# Designing a minibinder for a sponge death domain-containing protein

Our target is a death domain-containing protein from Amphimedon queenslandica.

Target sequence: MATNPEELKRAFDRELNITDFRLVWEKAGVLAGRWDSIGILLGISYKKLYEIESETKTARGCLQKVFDCWLSRNYDYKSHGVPTLRMLCNSIKSNSGGADLALAIEIAKEYAINLTSSGKATTSPVDTSSK

Starting binder: SFSEADLIAYFAEELQEDLDRAGADPDLSETDYRNLRGFVRSFGEVTKGLPQFADTARRFQRQFAEVAAAYLAQ

Predicted starting complex, target first:
């Protein structure tokens, strides 16, 4: 109980990379119509977002490329921060209605379960290699 | 694993920080204003029917109304 806030904070700040793409896409792909605002909140440059839009036929494809750029650190991560669950959830909370926070909660639950499973019995000393 | 209530409490802390920052910002951007409005509304929807968050959701709506009044007066 007293440690839940600290454990949750650590889980939210754990770094993500391209191996997390499936989890991110599986849950957040429904946000395709807001791919540009999500990209801005993740720190993808306007130039890159313009390039994505001009070369991509669908909103789903655009969002996929945004997440690919983000998880591959193909943006100014030194200014905006490395990819984390916290960044993803902050990019999802918006003015479009209640579904956005509910989706962020769903993603956080699923990711926290994955982190717990990989960090348990198989490799106790190295938690970042459990992806 | 984390309960839904734990996650909601986490986002309540984030929303409190966002509301405090917006209330102190004389040059709040339209994008930040719209995102804050959505966050407050989403919090209300997610906490609907959860008594432990009812006062918090009501306080956030009140605090956002102050931010909105200041923003729209610009």
């Amino acid at each position: 109980m007293a440690t839940n806030p600290e454990e949750l904070k650590r889980a939210f700040d754990r770094e993500l990379n391209i191996t997390d793409f499936r989890l991110v896409w599986e849950k957040a792909g429904v946000l395709a119509g807001r791919w540009d605002s999500i990209g801005i909140l993740l720190g993808i440059s306007y130039k890159k977002l313009y390039e994505i839009e001009s070369e991509t036929k669908t909103a789903r494809g655009c969002l996929q490329k945004v997440f690919d750029c983000w998880l591959s650190r193909n943006y100014d991560y030194k200014s905006h921060g490395v990819p984390t669950l916290r960044m993803l959830c902050n990019s999802i909370k918006s003015n479009s209605g209640g579904a956005d926070l509910a989706l962020a909660i769903e993603i956080a639950k699923e990711y926290a379960i994955n982190l717990t499973s990989s960090g348990k019995a198989t490799t106790s000393p190295v938690d970042t290699s459990s992806k | 694993s984390f309960s839904e209530a734990d996650l909601i409490a986490y986002f309540a802390e984030e929303l409190q920080e966002d509301l405090d920052r917006a209330g102190a910002d004389p040059d709040l951007s339209e994008t930040d204003y719209r995102n804050l409005r959505g966050f407050v509304r989403s919090f209300g929807e997610v906490t609907k029917g959860l008594p432990q968050f009812a006062d918090t959701a009501r306080r956030f709506q009140r605090q956002f109304a102050e931010v909105a009044a200041a923003y729209l007066a610009q």

Every structure and binding outcome we discuss is a prediction from modelled complexes, and none has been measured.

## 1. Asp6Leu

The interaction made by the Asp6Leu variant is predicted to lose strength against the current lead, our starting design. The edit trades a charge for a hydrophobic side chain in the binder's first helix. Neither design docks convincingly, so contacts cannot tell us why.

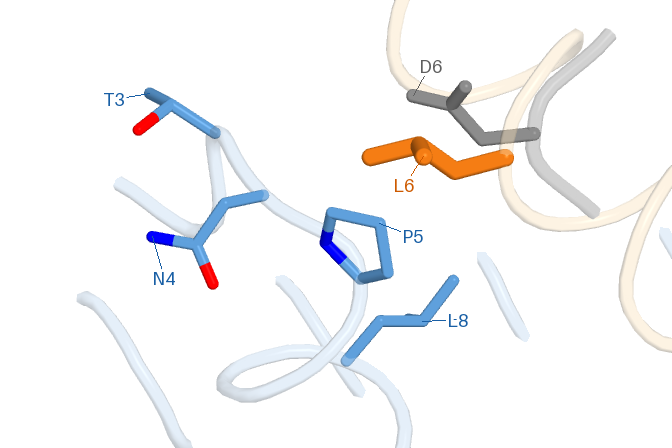
Asp6Leu near target Thr3, Asn4, Pro5 and Leu8, with the old side chain gray, the new one orange and the target's residues blue. In every panel, a dashed line is a polar contact in that particular model; the discussion ignores those that don't recur across predictions.

## 2. Val46Pro

Next comes Val46Pro, whose predicted binding is weaker than the current lead's. We still have no reliable pose to read. Proline cannot donate a backbone hydrogen bond, so it may disturb the binder's second helix.

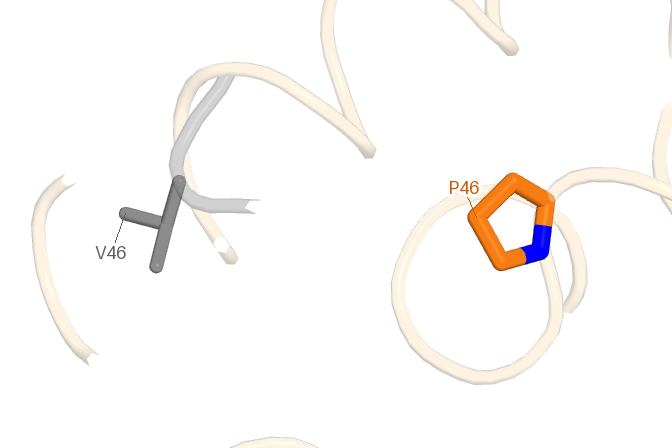
Val46Pro, with the old binder laid onto the new pose and no target residue close enough to draw.

## 3. Phe11Leu + Glu14Met

Phe11Leu + Glu14Met, compared with the current lead, produces looser predicted binding. The first helix gives up both an aromatic ring and a negative charge. With the pose still uncertain, we cannot assign the loss to either edit.

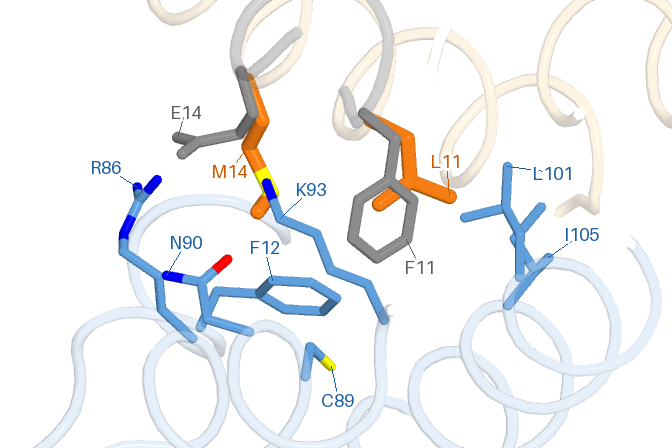
Phe11Leu + Glu14Met with target Phe12, Arg86, Cys89, Asn90, Lys93, Leu101 and Ile105.

## 4. Tyr10Phe + Phe39Met

The Tyr10Phe + Phe39Met variant is expected to bind about as strongly as the current lead. One edit removes a hydroxyl from the first helix, and the other swaps a ring for a flexible chain in the second. No dependable pose emerges, and we keep the starting design.

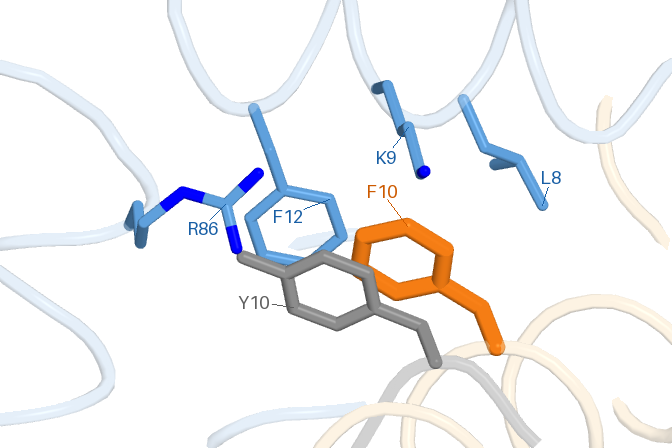
Tyr10Phe beside target Leu8, Lys9, Phe12 and Arg86.

## 5. Glu4Arg + Phe39Leu

What Glu4Arg + Phe39Leu does to predicted binding, relative to the current lead, is improve it. Now we have a pose we can read. In the first helix, binder Arg4 forms a salt bridge with target Glu106, which a glutamate might have repelled. In the second, binder Leu39 rests against target Lys93 and Gly98. Either edit could be responsible, and we carry both forward.

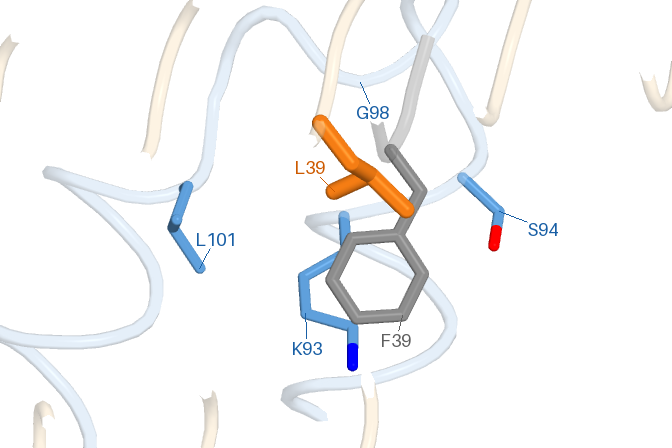
Phe39Leu among target Lys93, Ser94, Gly98 and Leu101.

## 6. Leu7Ile

The modelled interaction of the Leu7Ile variant gains a great deal of strength over the current lead. In the first helix, binder Leu7 lay against target Leu8, Phe12, Ala108 and Lys109. Isoleucine, which branches closer to the backbone, exchanges Phe12 for Ile105 and keeps the rest.

Its neighbours adjust too. Binder Ile8 now meets target Ile105 and binder Glu13 pairs with target Lys9, while binder Phe2 and Asp6 let go of target Asn4. The new shape seems to seat the helix better, and this variant becomes the current lead.

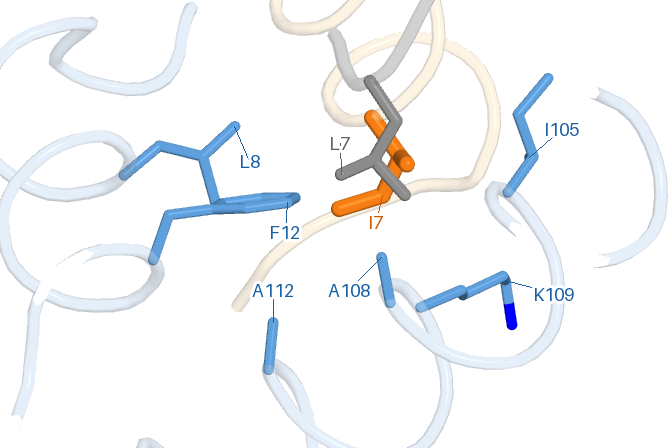
Leu7Ile surrounded by target Leu8, Phe12, Ile105, Ala108, Lys109 and Ala112.

## 7. Asn35Ser

For Asn35Ser, computed binding is far weaker than the current lead's. Asn35, in the binder's second helix, leans on Gly97 in a target loop. The shorter serine only grazes target Ser94, Gly97 and Gly98, and the salt bridge from binder Glu13 to target Lys9 disappears. This position probably needs enough reach to cover the loop.

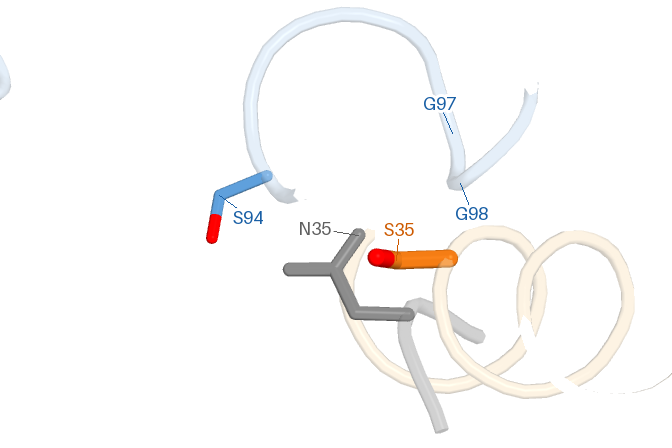
Asn35Ser facing target Ser94, Gly97 and Gly98.

## 8. Glu14Asp

Glu14Asp gives looser predicted binding than the current lead. From the first helix, binder Glu14 makes salt bridges to both Arg86 and Lys93 of the target. Aspartate has the same charge but is one carbon shorter, and it holds only Lys93. So length appears to matter along with charge.

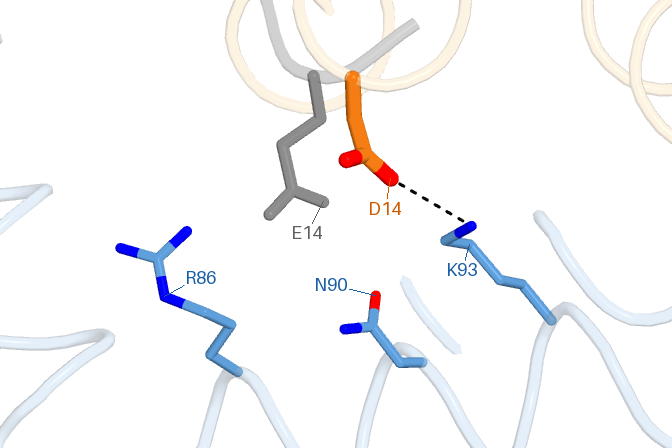
Glu14Asp near target Arg86, Asn90 and Lys93.

## 9. Asn35Leu

The Asn35Leu variant is predicted to bind more strongly than the current lead. Both side chains sit against target Gly97, so the partner is unchanged. Leucine is close to asparagine in size but nonpolar, and it may cover the glycine without the cost of pulling an amide out of water. We carry it forward.

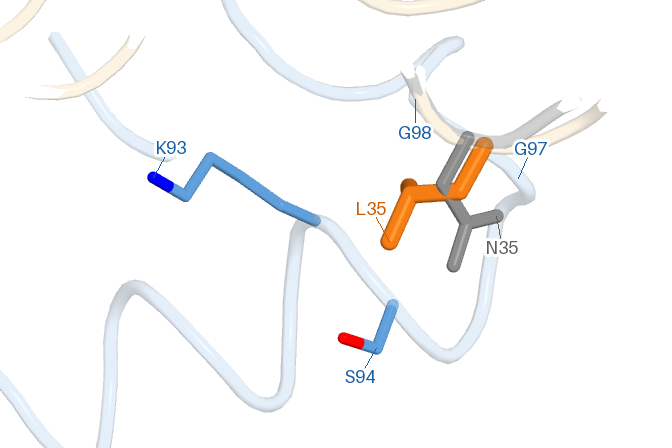
Asn35Leu beside target Lys93, Ser94, Gly97 and Gly98.

## 10. Phe43Asn

Relative to the current lead, Phe43Asn sharply reduces predicted binding. Phe43, in the binder's second helix, presses against target Leu101. With asparagine there, the complex no longer has a trustworthy pose. A small polar amide is presumably a poor substitute for a ring on this hydrophobic surface.

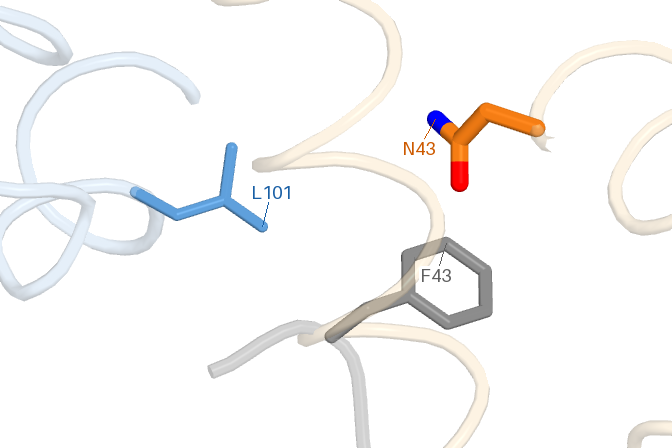
Phe43Asn by target Leu101, with the variant laid onto the earlier design's pose.

## 11. Ser42Met

The predicted interaction of the Ser42Met variant loses much of the current lead's strength. Ser42, also in the binder's second helix, hydrogen-bonds to the backbone of target Gly98 and nestles against target Leu101. With methionine, the docking becomes uncertain. It lacks the hydroxyl and is probably too long for the space.

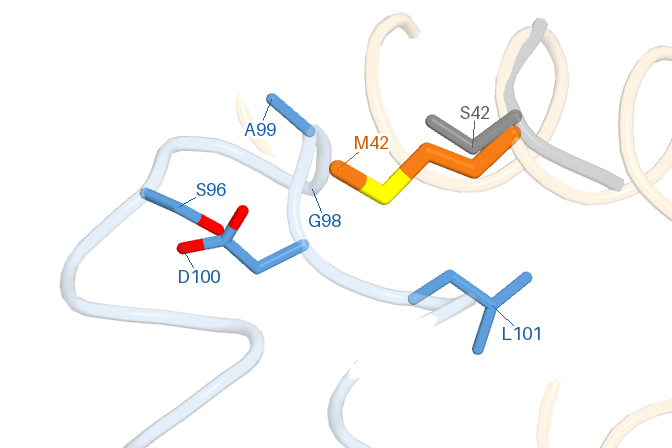
Ser42Met near target Ser96, Gly98, Ala99, Asp100 and Leu101, with the variant laid onto the earlier design's pose.

## 12. Asp6Trp

Now take Asp6Trp, whose expected binding is much weaker than the current lead's. Binder Asp6 only skims target Met1, Thr3 and Leu8, and tryptophan likewise just brushes target Ala2, Thr3 and Leu8. Binder Arg4 also loses its packing against target Lys109. These small shifts do not fully explain the drop, though this and the earlier leucine suggest that the position is a poor home for hydrophobic groups.

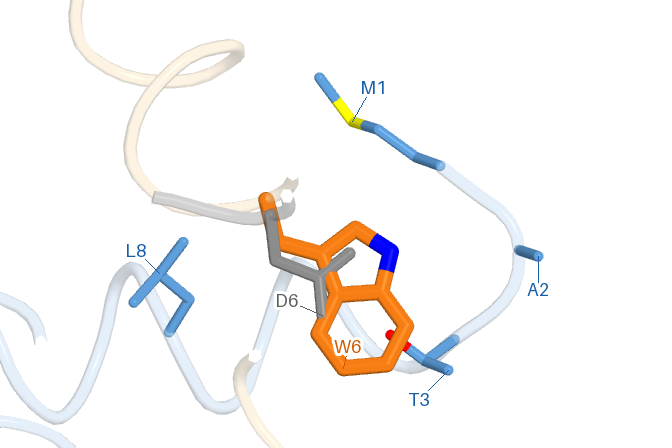
Asp6Trp next to target Met1, Ala2, Thr3 and Leu8.

## 13. Ser1Leu + Glu14Gln

Ser1Leu + Glu14Gln produces far looser modelled binding than the current lead. At the binder's tip, Ser1 makes a backbone hydrogen bond to target Thr3, whereas leucine merely grazes target Ile113. At binder position 14, neutral glutamine gives up both salt bridges and hardly reaches target Arg86. The aspartate result makes those bridges a likely factor, but we cannot separate the two edits.

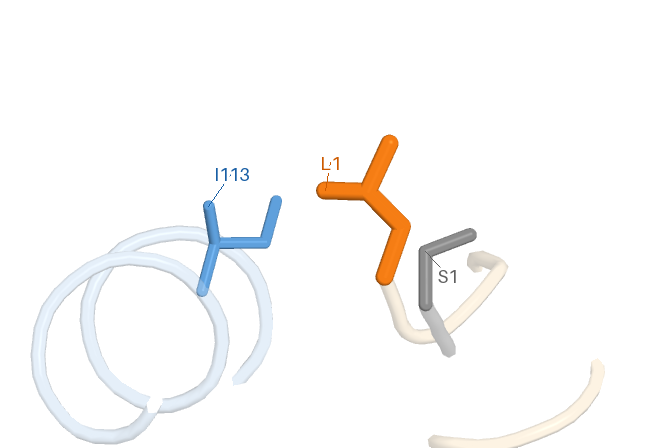
Ser1Leu with target Ile113.

## 14. Gly38Asn

The Gly38Asn variant is computed to bind far less strongly than the current lead. Gly38, in the binder's second helix, has only glancing contact with target Gly97 and Gly98. Asparagine packs against both and hydrogen-bonds to the Gly97 backbone. Notice that added contact need not help: the side chain may crowd a spot where glycine lets the helix approach closely.

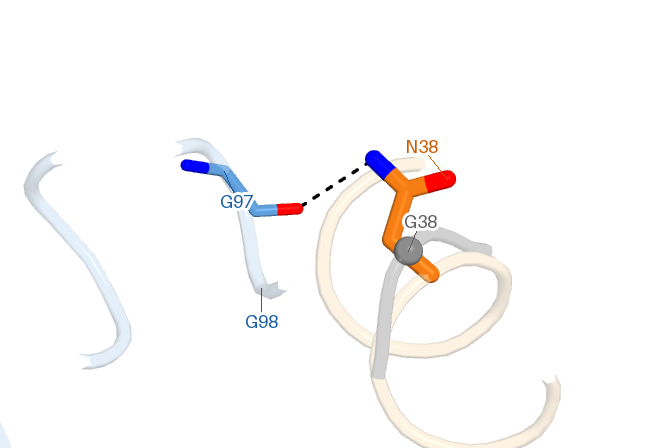
Gly38Asn against target Gly97 and Gly98.

## 15. Phe2Ser + Ser42Met

What Phe2Ser + Ser42Met does to predicted binding is cut it far below the current lead's, leaving no credible pose. Serine removes the ring that Phe2, in the binder's opening loop, lays against target Thr3, Glu7, Leu8 and Ala112. Methionine again removes the hydroxyl that bonds to target Gly98. Since Ser42Met alone caused a large loss, we cannot judge Phe2Ser separately.

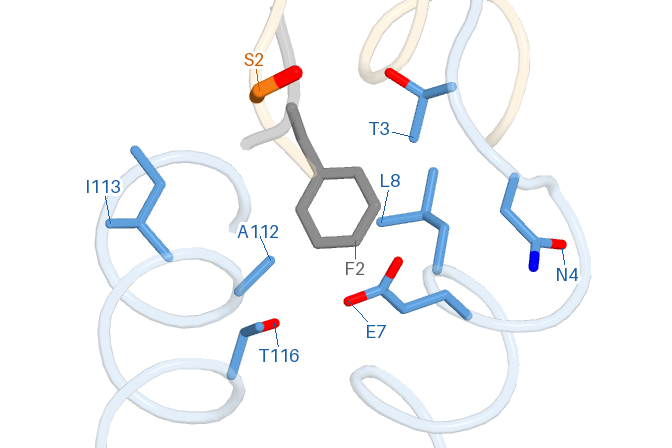
Phe2Ser near target Thr3, Asn4, Glu7, Leu8, Ala112, Ile113 and Thr116, with the variant laid onto the earlier design's pose.

## 16. Val46Lys

The interaction made by the Val46Lys variant is predicted to lose considerable strength against the current lead. Binder Val46 fits against target Ala102 and Ile105, and with lysine no clear pose remains. A long, charged side chain likely suits this nonpolar patch poorly.

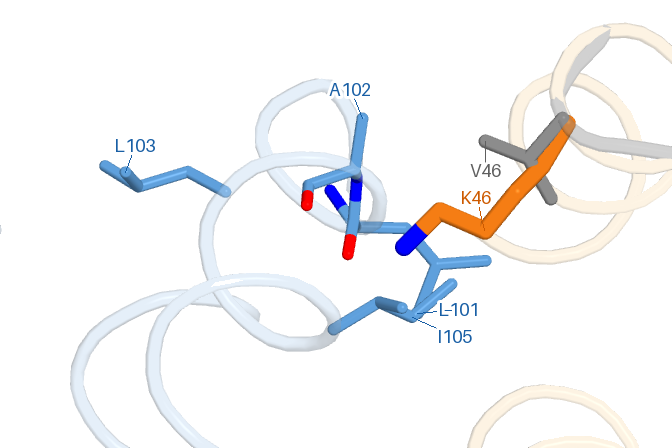
Val46Lys near target Leu101, Ala102, Leu103 and Ile105, with the variant laid onto the earlier design's pose.

## What this target wants from a binder

Our best design carries Glu4Arg + Leu7Ile + Asn35Leu + Phe39Leu. It has a confidently modelled interface and is predicted to bind far better than the starting design.

Final binder: SFSRADIIAYFAEELQEDLDRAGADPDLSETDYRLLRGLVRSFGEVTKGLPQFADTARRFQRQFAEVAAAYLAQ

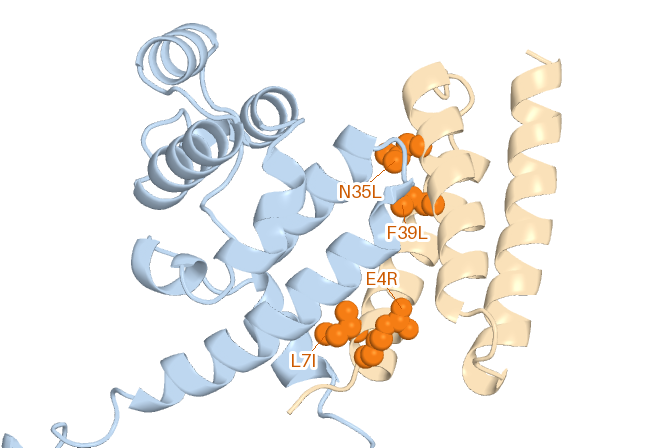
The whole final complex, with the target pale blue, the binder pale orange and the side chains that differ from the start as orange spheres.

The predictions favor a hydrophobic core over target Leu8, Phe12, Leu101, Ile105 and Ala108. The binder supplies it through Phe2, Ile7, Ile8, Tyr10, Phe11, Phe43 and Val46. Shape matters here, with isoleucine preferred to leucine at binder position 7.

Around that core, they favor complementary charges. Binder Glu14 is long enough to reach both target Arg86 and Lys93, and binder Tyr10 also hydrogen-bonds to that arginine. Binder Arg4 pairs with target Glu106, though its contribution was never isolated.

At the target's Gly97 and Gly98 loop, they favor a close fit: leucine at binder position 35, glycine at 38 and a small hydrogen-bonding serine at 42, with Leu39 packed alongside.

The predictions disfavor polar or charged replacements at binder positions 43 and 46, extra bulk at 38 and 42, shorter side chains at 14 and 35, and hydrophobic ones at 6.